Biochemist: Which surface of the target, a Planctomycetota dihydrofolate reductase, does this 64-residue minibinder cover?

The target is: MLIAIVASTPDGIIGLDQDMPWRLSSDLKRFKALTMGGTLLMGRKTFDSIGRALPGRRTWVLTRNPDWSAEGVTTVSDADAILAESRQRDVYVVGGGEIYRQWLPACDQLWWTRVWANLEGDTRVDLPLDQFRVVSQLSVPMTAKDEYPTDWLRMKRVNA

The starting binder is: MRLRLVDLRIVRGPDASGRPVYFLSAEYADDEDTGRLFERAFNEDNRFDTLEEAERAKERLLRQ

Here is the predicted structure of the unmutated complex.
Amino acid sequence: MLIAIVASTPDGIIGLDQDMPWRLSSDLKRFKALTMGGTLLMGRKTFDSIGRALPGRRTWVLTRNPDWSAEGVTTVSDADAILAESRQRDVYVVGGGEIYRQWLPACDQLWWTRVWANLEGDTRVDLPLDQFRVVSQLSVPMTAKDEYPTDWLRMKRVNA
Amino acid sequence: MRLRLVDLRIVRGPDASGRPVYFLSAEYADDEDTGRLFERAFNEDNRFDTLEEAERAKERLLRQ
């Protein structure tokens, strides 16, 4: 399956200055637990922000630059290779904004961390929420380790 | 196609300076496909500086 994983404000802010404008330890812990053994699909800027291939997951970076490489990373430039991987195991689309715009239309599920914050940002996603139905929802309070209150929504594509 | 209000709540969250902001979260479902979520209320019109403003906006939605 193709699954989009997005943390955003309600109005679609996902980043500021090539970084996330929040720290949400519960969201990172959930992300690790749910993506273990799968494939992470990301753009180069998102990989640079993470800084390394994450343990226990395949890290695929979508780029058309044939000279770019990184330790533990599979470089991809072909949509058919990504679709083929999604038939073998879950592929998690994890950003950034350009990767979401390209791949959200093909995603079977959307896992949304709705961050209840009024923040400025320079990177935005337009989530196609009308194409998905909520399967489960969890509200997570603000704490010392989660700077903002959040909802975690697991959503499935509606077959129209 | 009719939309039905299925969740309506006020959520308190901070802005970047730590001041409280109140969000009116309104979720609608399609009566013919009860699983579809229509969330169009996450903009400047649904963010408030005070709880009183958010409560008034919530009351307006409930009366519709």

Structural biologist: It covers several strands and their neighboring loops. The binder's strands lie over the target's Trp116 and Asn118, while a long binder loop reaches the target's Pro10, Asp11 and Val134. The structures and effects on binding are a model's plausible guesses, computed rather than measured.

Biochemist: Could Ser25Leu+Phe42Ile cost the binder some grip?

Structural biologist: Yes, the predicted grip loosens. Both original side chains rest against the target's Trp116, with the phenylalanine also reaching Pro10. The mutant cannot be placed reliably, and neither mutation can be blamed alone.

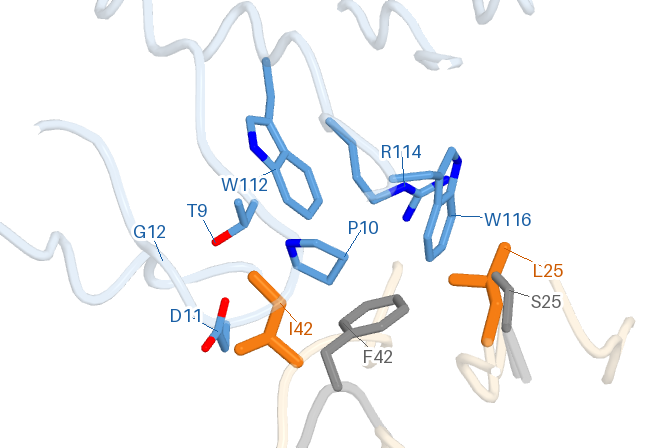
Ser25Leu+Phe42Ile near target Pro10, Asp11 and Trp116, with old side chains gray, new ones orange and target residues blue. Throughout, dashed lines are the polar contacts of just the one model drawn; only those that persist from model to model count as bonds in the text.

Biochemist: Would Val11Leu+Asp33Met make binding worse or better?

Structural biologist: Worse, by prediction, so the starting design stays. Binder Val11 sits against target Trp116, whereas binder Asp33 only grazes target Val158. Leucine may crowd the tryptophan, but there is no dependable pose to check.

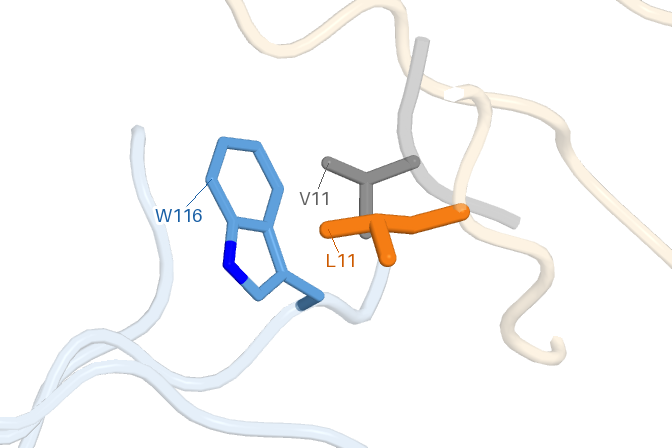
Val11Leu beside target Trp116.

Biochemist: Imagine changing only Glu27Tyr. How would affinity compare?

Structural biologist: Predicted affinity is higher, making this the best design so far. Glutamate forms a salt bridge with target Arg114. Tyrosine instead hydrogen-bonds to the target's Arg114 and Gln137 and lies against its Val134 and Leu153. A ring with a polar tip seems to suit this partly greasy, partly polar patch. New hydrogen bonds also join binder Ser25 to target Arg114, and the binder's backbone to that of target Asn118.

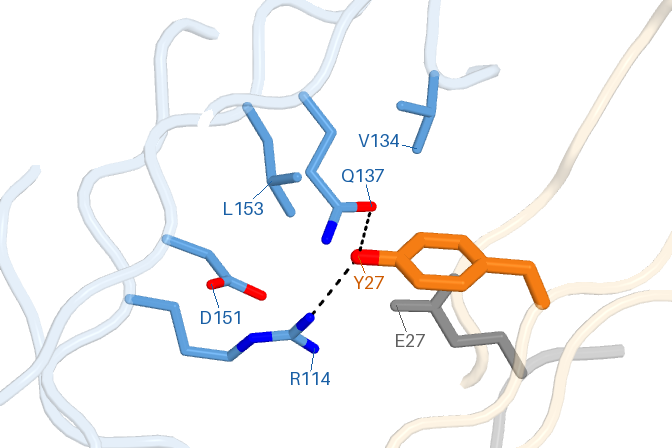
Glu27Tyr among target Arg114, Val134, Gln137 and Leu153.

Biochemist: Does adding Pro14Arg+Asn43Gly+Glu44Arg raise, lower or preserve binding?

Structural biologist: It raises predicted binding greatly, and all three carry forward. Binder Arg14 keeps proline's backbone hydrogen bond with target Asn118, adds another with Trp116, and contacts the target's Met142 and Tyr148. Proline lacks a backbone NH, so replacing it plausibly improves strand pairing. Binder Arg44 reaches target Asp11, which glutamate might repel, while binder Gly43 makes only glancing contact. The gain comes despite a lost salt bridge between binder Arg9 and target Asp151, and no single mutation can claim it.

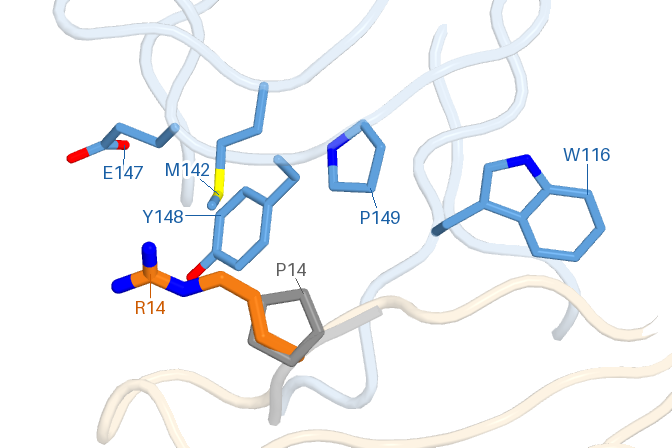
Pro14Arg near target Trp116, Met142 and Tyr148.

Biochemist: Does Leu24Tyr+Ser25Glu sacrifice binding strength?

Structural biologist: Yes, much of the predicted strength goes, and no trustworthy pose emerges. Binder Leu24 only brushes target Trp116, but binder Ser25 nestles against it. A longer, charged glutamate may fit poorly there, though the tyrosine could contribute.

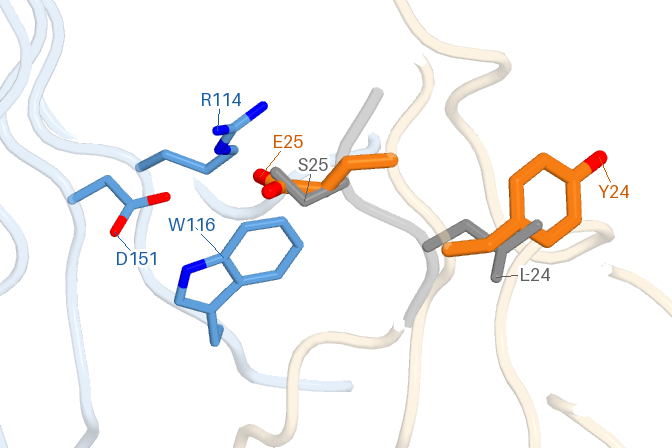
Leu24Tyr+Ser25Glu laid onto the earlier pose, near target Arg114, Trp116 and Asp151.

Biochemist: Could Ala41Asn loosen the grip?

Structural biologist: Yes, the modelled grip loosens sharply, leaving the binder's placement uncertain. The alanine has no lasting target contact, so contacts don't explain this. Perhaps asparagine alters the loop's shape.

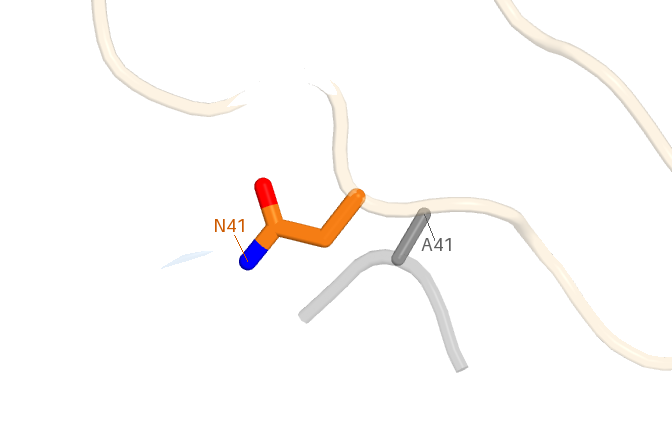
Ala41Asn in the binder, with no target residue close enough to draw.

Biochemist: Would Phe23Tyr+Arg36Lys+Arg47Asn bind worse or better?

Structural biologist: Far worse, in the prediction, with no reliable pose. Binder Phe23 touches the target's Pro10, Trp116, Ala117 and Asn118, where an added hydroxyl may not fit. Binder Arg36 leans on the like-charged target Arg133, and binder Arg47 forms a salt bridge with target Asp11 and a hydrogen bond with Asn118. Disturbing any of these could matter.

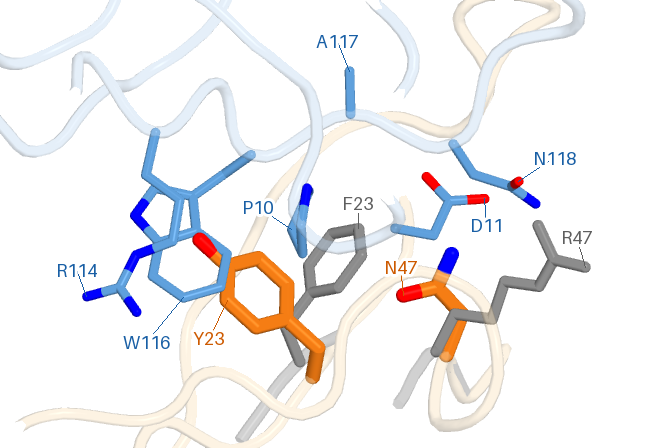
Phe23Tyr+Arg47Asn laid onto the earlier pose, near target Pro10, Asp11, Trp116 and Asn118.

Biochemist: Picture the best design so far with Val11Trp+Arg14Ile. How does affinity compare?

Structural biologist: Computed affinity is much lower. Tryptophan keeps valine's contact with target Trp116 and adds Ser139, while isoleucine retains arginine's backbone bonds and packing. However, binder Ser25 loses target Trp116, and binder Tyr27 loses target Leu153. Added bulk may be displacing neighbors, though the two mutations aren't separated.

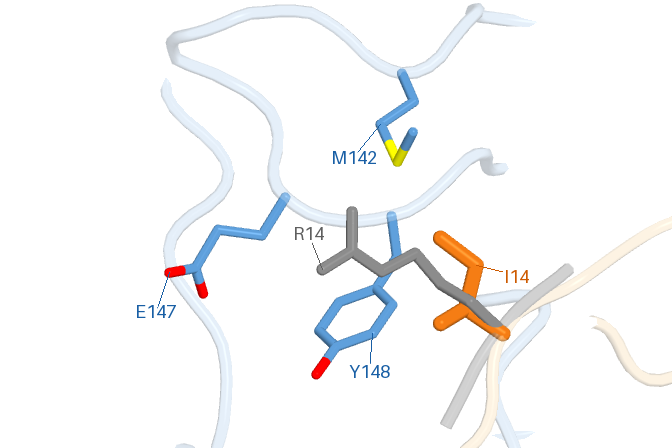
Arg14Ile near target Met142, Glu147 and Tyr148.

Biochemist: Tell me whether Val11Ile+Asp15Leu raises, lowers or preserves binding.

Structural biologist: It lowers predicted binding steeply. Isoleucine still meets target Trp116, and leucine settles against target Asn118, which aspartate only skims. These contacts don't account for the loss.

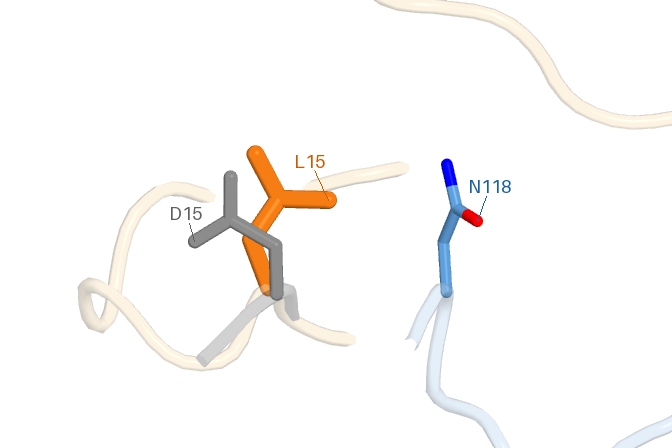
Asp15Leu beside target Asn118.

Biochemist: Does Val11Thr+Gly43Tyr+Arg44Leu give up strength?

Structural biologist: Yes, a large loss is predicted. Threonine keeps target Trp116, but leucine drops arginine's contact with target Asp11, and the new tyrosine hardly engages anything. The binder shifts, and its Tyr27 leaves the target's Val134 and Leu153. Losing glycine's flexibility is one possible cause.

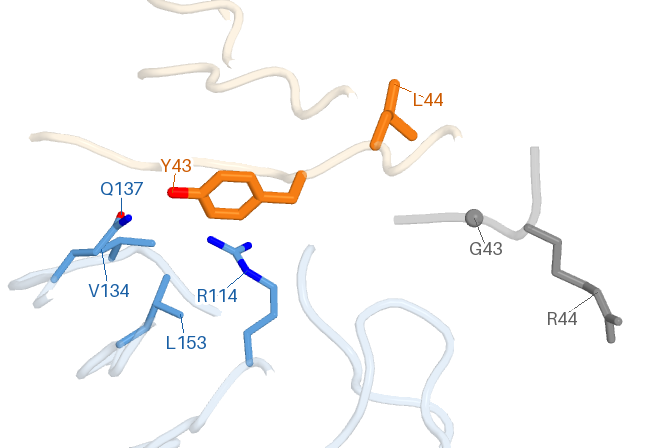
Gly43Tyr+Arg44Leu near target Arg114, Val134 and Gln137, with the old binder laid onto the new pose.

Biochemist: Could Arg40Met+Phe42Ser+Arg44Gln cost some grip?

Structural biologist: Yes, the expected grip is weaker. Binder Phe42 fills a patch including the target's Pro10, Trp112 and Leu129, which serine seems too small to cover. The arginines' contacts with target Asp130 and Asp11 also vanish. Binder Arg9 regains its salt bridge with target Asp151, evidently without compensating.

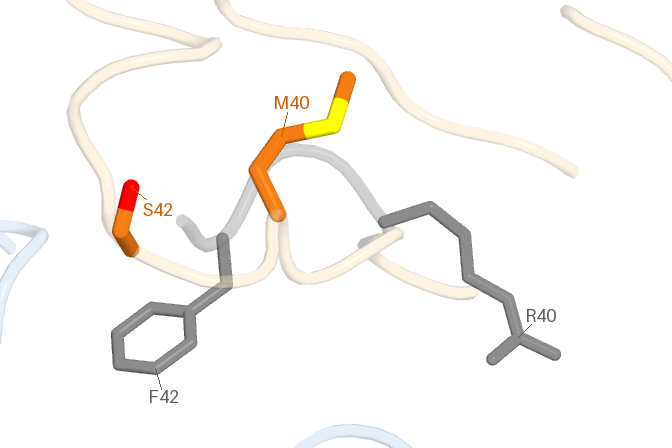
Arg40Met+Phe42Ser with the old binder laid onto the new pose and no target residue close enough to draw.

Biochemist: Hypothetically, is Leu24Phe+Leu37Ile+Arg44Glu worse or better?

Structural biologist: Much worse for predicted binding. The pose moves, and none of the new residues holds a steady target contact. Binder Leu37's backbone hydrogen bond with target Val134 is lost. Isoleucine's branching might disturb that pairing, and glutamate might be repelled by target Asp11.

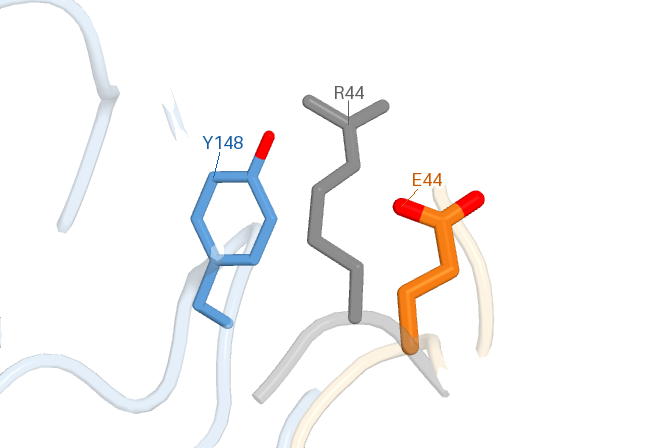
Arg44Glu and target Tyr148, with the old binder laid onto the new pose.

Biochemist: Suppose the only changes are Phe38Leu+Gly43Val. What happens to affinity?

Structural biologist: It is predicted to fall a long way. Binder Phe38 spans the target's Phe132, Arg133 and Val158, whereas leucine reaches only Arg133. Valine makes no stable contact and may constrain the loop, so either mutation could be responsible.

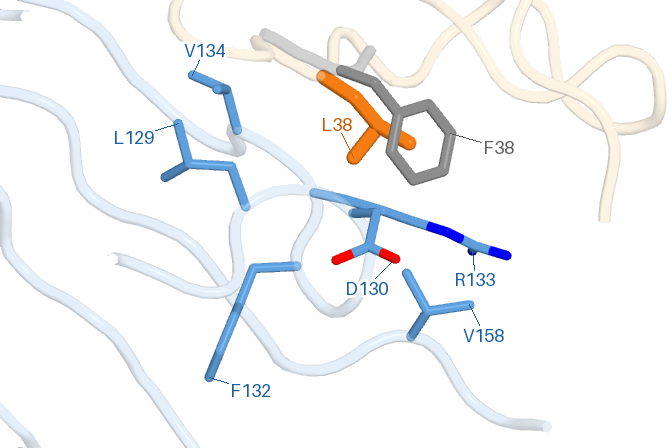
Phe38Leu near target Phe132, Arg133 and Val158.

Biochemist: Does Ser25Ala raise, lower or preserve binding?

Structural biologist: It lowers modelled binding greatly. Alanine still touches target Trp116, but binder Tyr27 loses target Leu153 and binder Arg40 loses target Asp130. Only a hydroxyl is removed, suggesting that small size isn't enough and that a polar group near target Arg114 helps seat the strand.

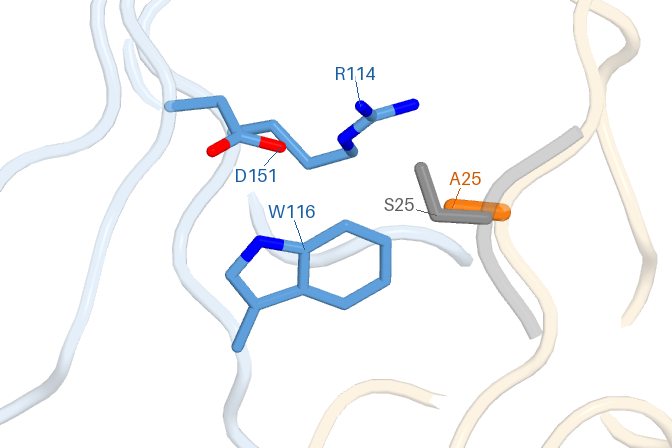
Ser25Ala near target Arg114, Trp116 and Asp151.

Biochemist: Does Arg36Gln+Leu37Met+Gly43Ile sacrifice strength?

Structural biologist: Yes, predicted strength drops heavily. The binder's Arg36 and Leu37 normally lie along the target's Arg133 and Val134, but this mutant has no convincing placement. Every mutant replacing binder Gly43 fares badly, though always with other mutations alongside.

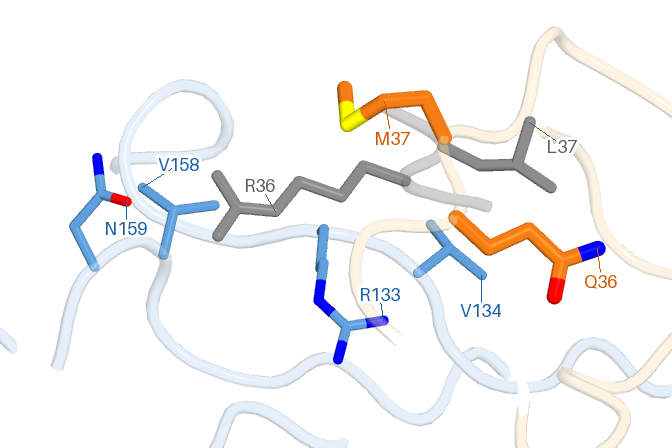
Arg36Gln+Leu37Met near target Arg133, Val134 and Val158.

Biochemist: Could Ala16Val+Phe38Trp weaken the hold?

Structural biologist: Yes, the computed hold is far weaker. Valine, like alanine, scarcely reaches the target, while tryptophan loses phenylalanine's contacts with target Phe132, Arg133 and Val158. The larger ring may not fit, although its effect isn't isolated.

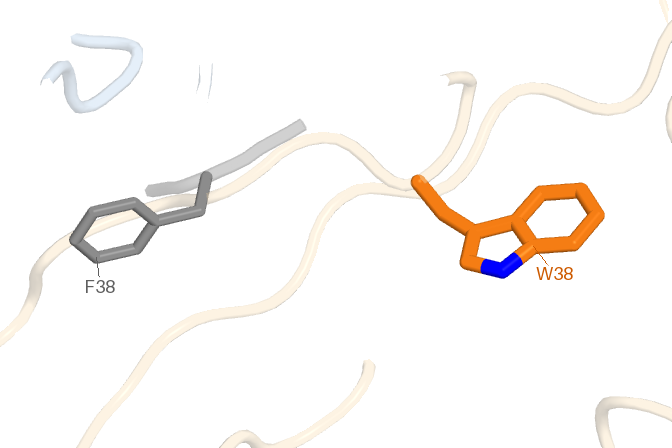
Phe38Trp with the old binder laid onto the new pose and no target residue close enough to draw.

Biochemist: Would Glu39Val+Arg47Met make binding worse or better?

Structural biologist: Better, by prediction, and both carry forward. Valine trades a salt bridge with target Arg114 for packing against the target's Leu129, Val134 and Leu153. Methionine gives up arginine's salt bridge and hydrogen bond, yet lies against the same target residues, Asp11 and Asn118. Binder Arg44 now hydrogen-bonds to that asparagine, and binder Arg14 to the backbone of target Glu147. Burying nonpolar surface may outweigh charge pairs that compete with water, but the credit belongs to the mutations jointly.

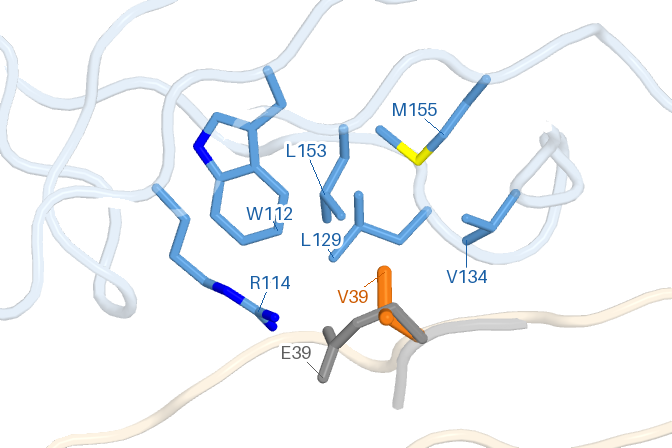
Glu39Val among target Arg114, Leu129, Val134 and Leu153.

Biochemist: Imagine that design with just Met47Leu. How does affinity compare?

Structural biologist: Predicted affinity is far lower, and the pose becomes unreliable. Methionine, like arginine before it, is long and unbranched, and branched leucine may be unable to lie along the target's Asp11 and Asn118.

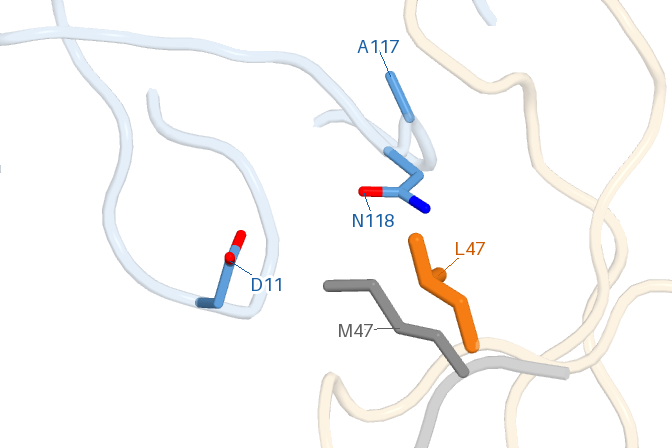
Met47Leu laid onto the earlier pose, near target Asp11, Ala117 and Asn118.

Biochemist: Which design comes out best overall?

Structural biologist: The one carrying Pro14Arg+Glu27Tyr+Glu39Val+Asn43Gly+Glu44Arg+Arg47Met. It is predicted to bind far better than the start, with a confidently modelled interface.

Its sequence is: MRLRLVDLRIVRGRDASGRPVYFLSAYYADDEDTGRLFVRAFGRDNMFDTLEEAERAKERLLRQ

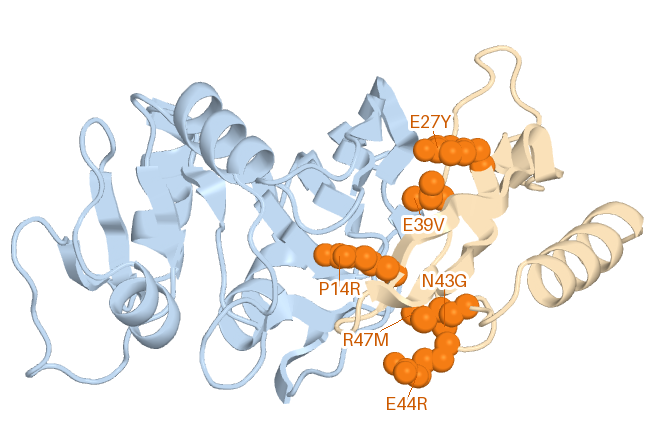
The whole final complex, with the target pale blue, the binder pale orange and side chains that differ from the start as orange spheres.

Biochemist: What does this target want from a binder?

Structural biologist: The predictions favor backbone pairing at two places: binder position 14, with arginine rather than proline, against target Trp116 and Asn118, and binder Leu37 against target Val134. Around target Trp116, they favor the binder's compact Val11, aromatic Phe23 and small, polar Ser25. Binder Tyr27 supplies both packing and hydrogen bonds beside target Arg114.

In the binder's loop, they favor phenylalanines at 38 and 42, a small hydrophobic residue at 39, glycine at 43, arginine at 44 and a long, unbranched side chain at 47, though much of that rests on combined mutations. The clearest things to avoid in the binder are removing the hydroxyl at 25, placing asparagine at 41 and placing leucine at 47. Extra bulk beside target Trp116 also looks unfavorable.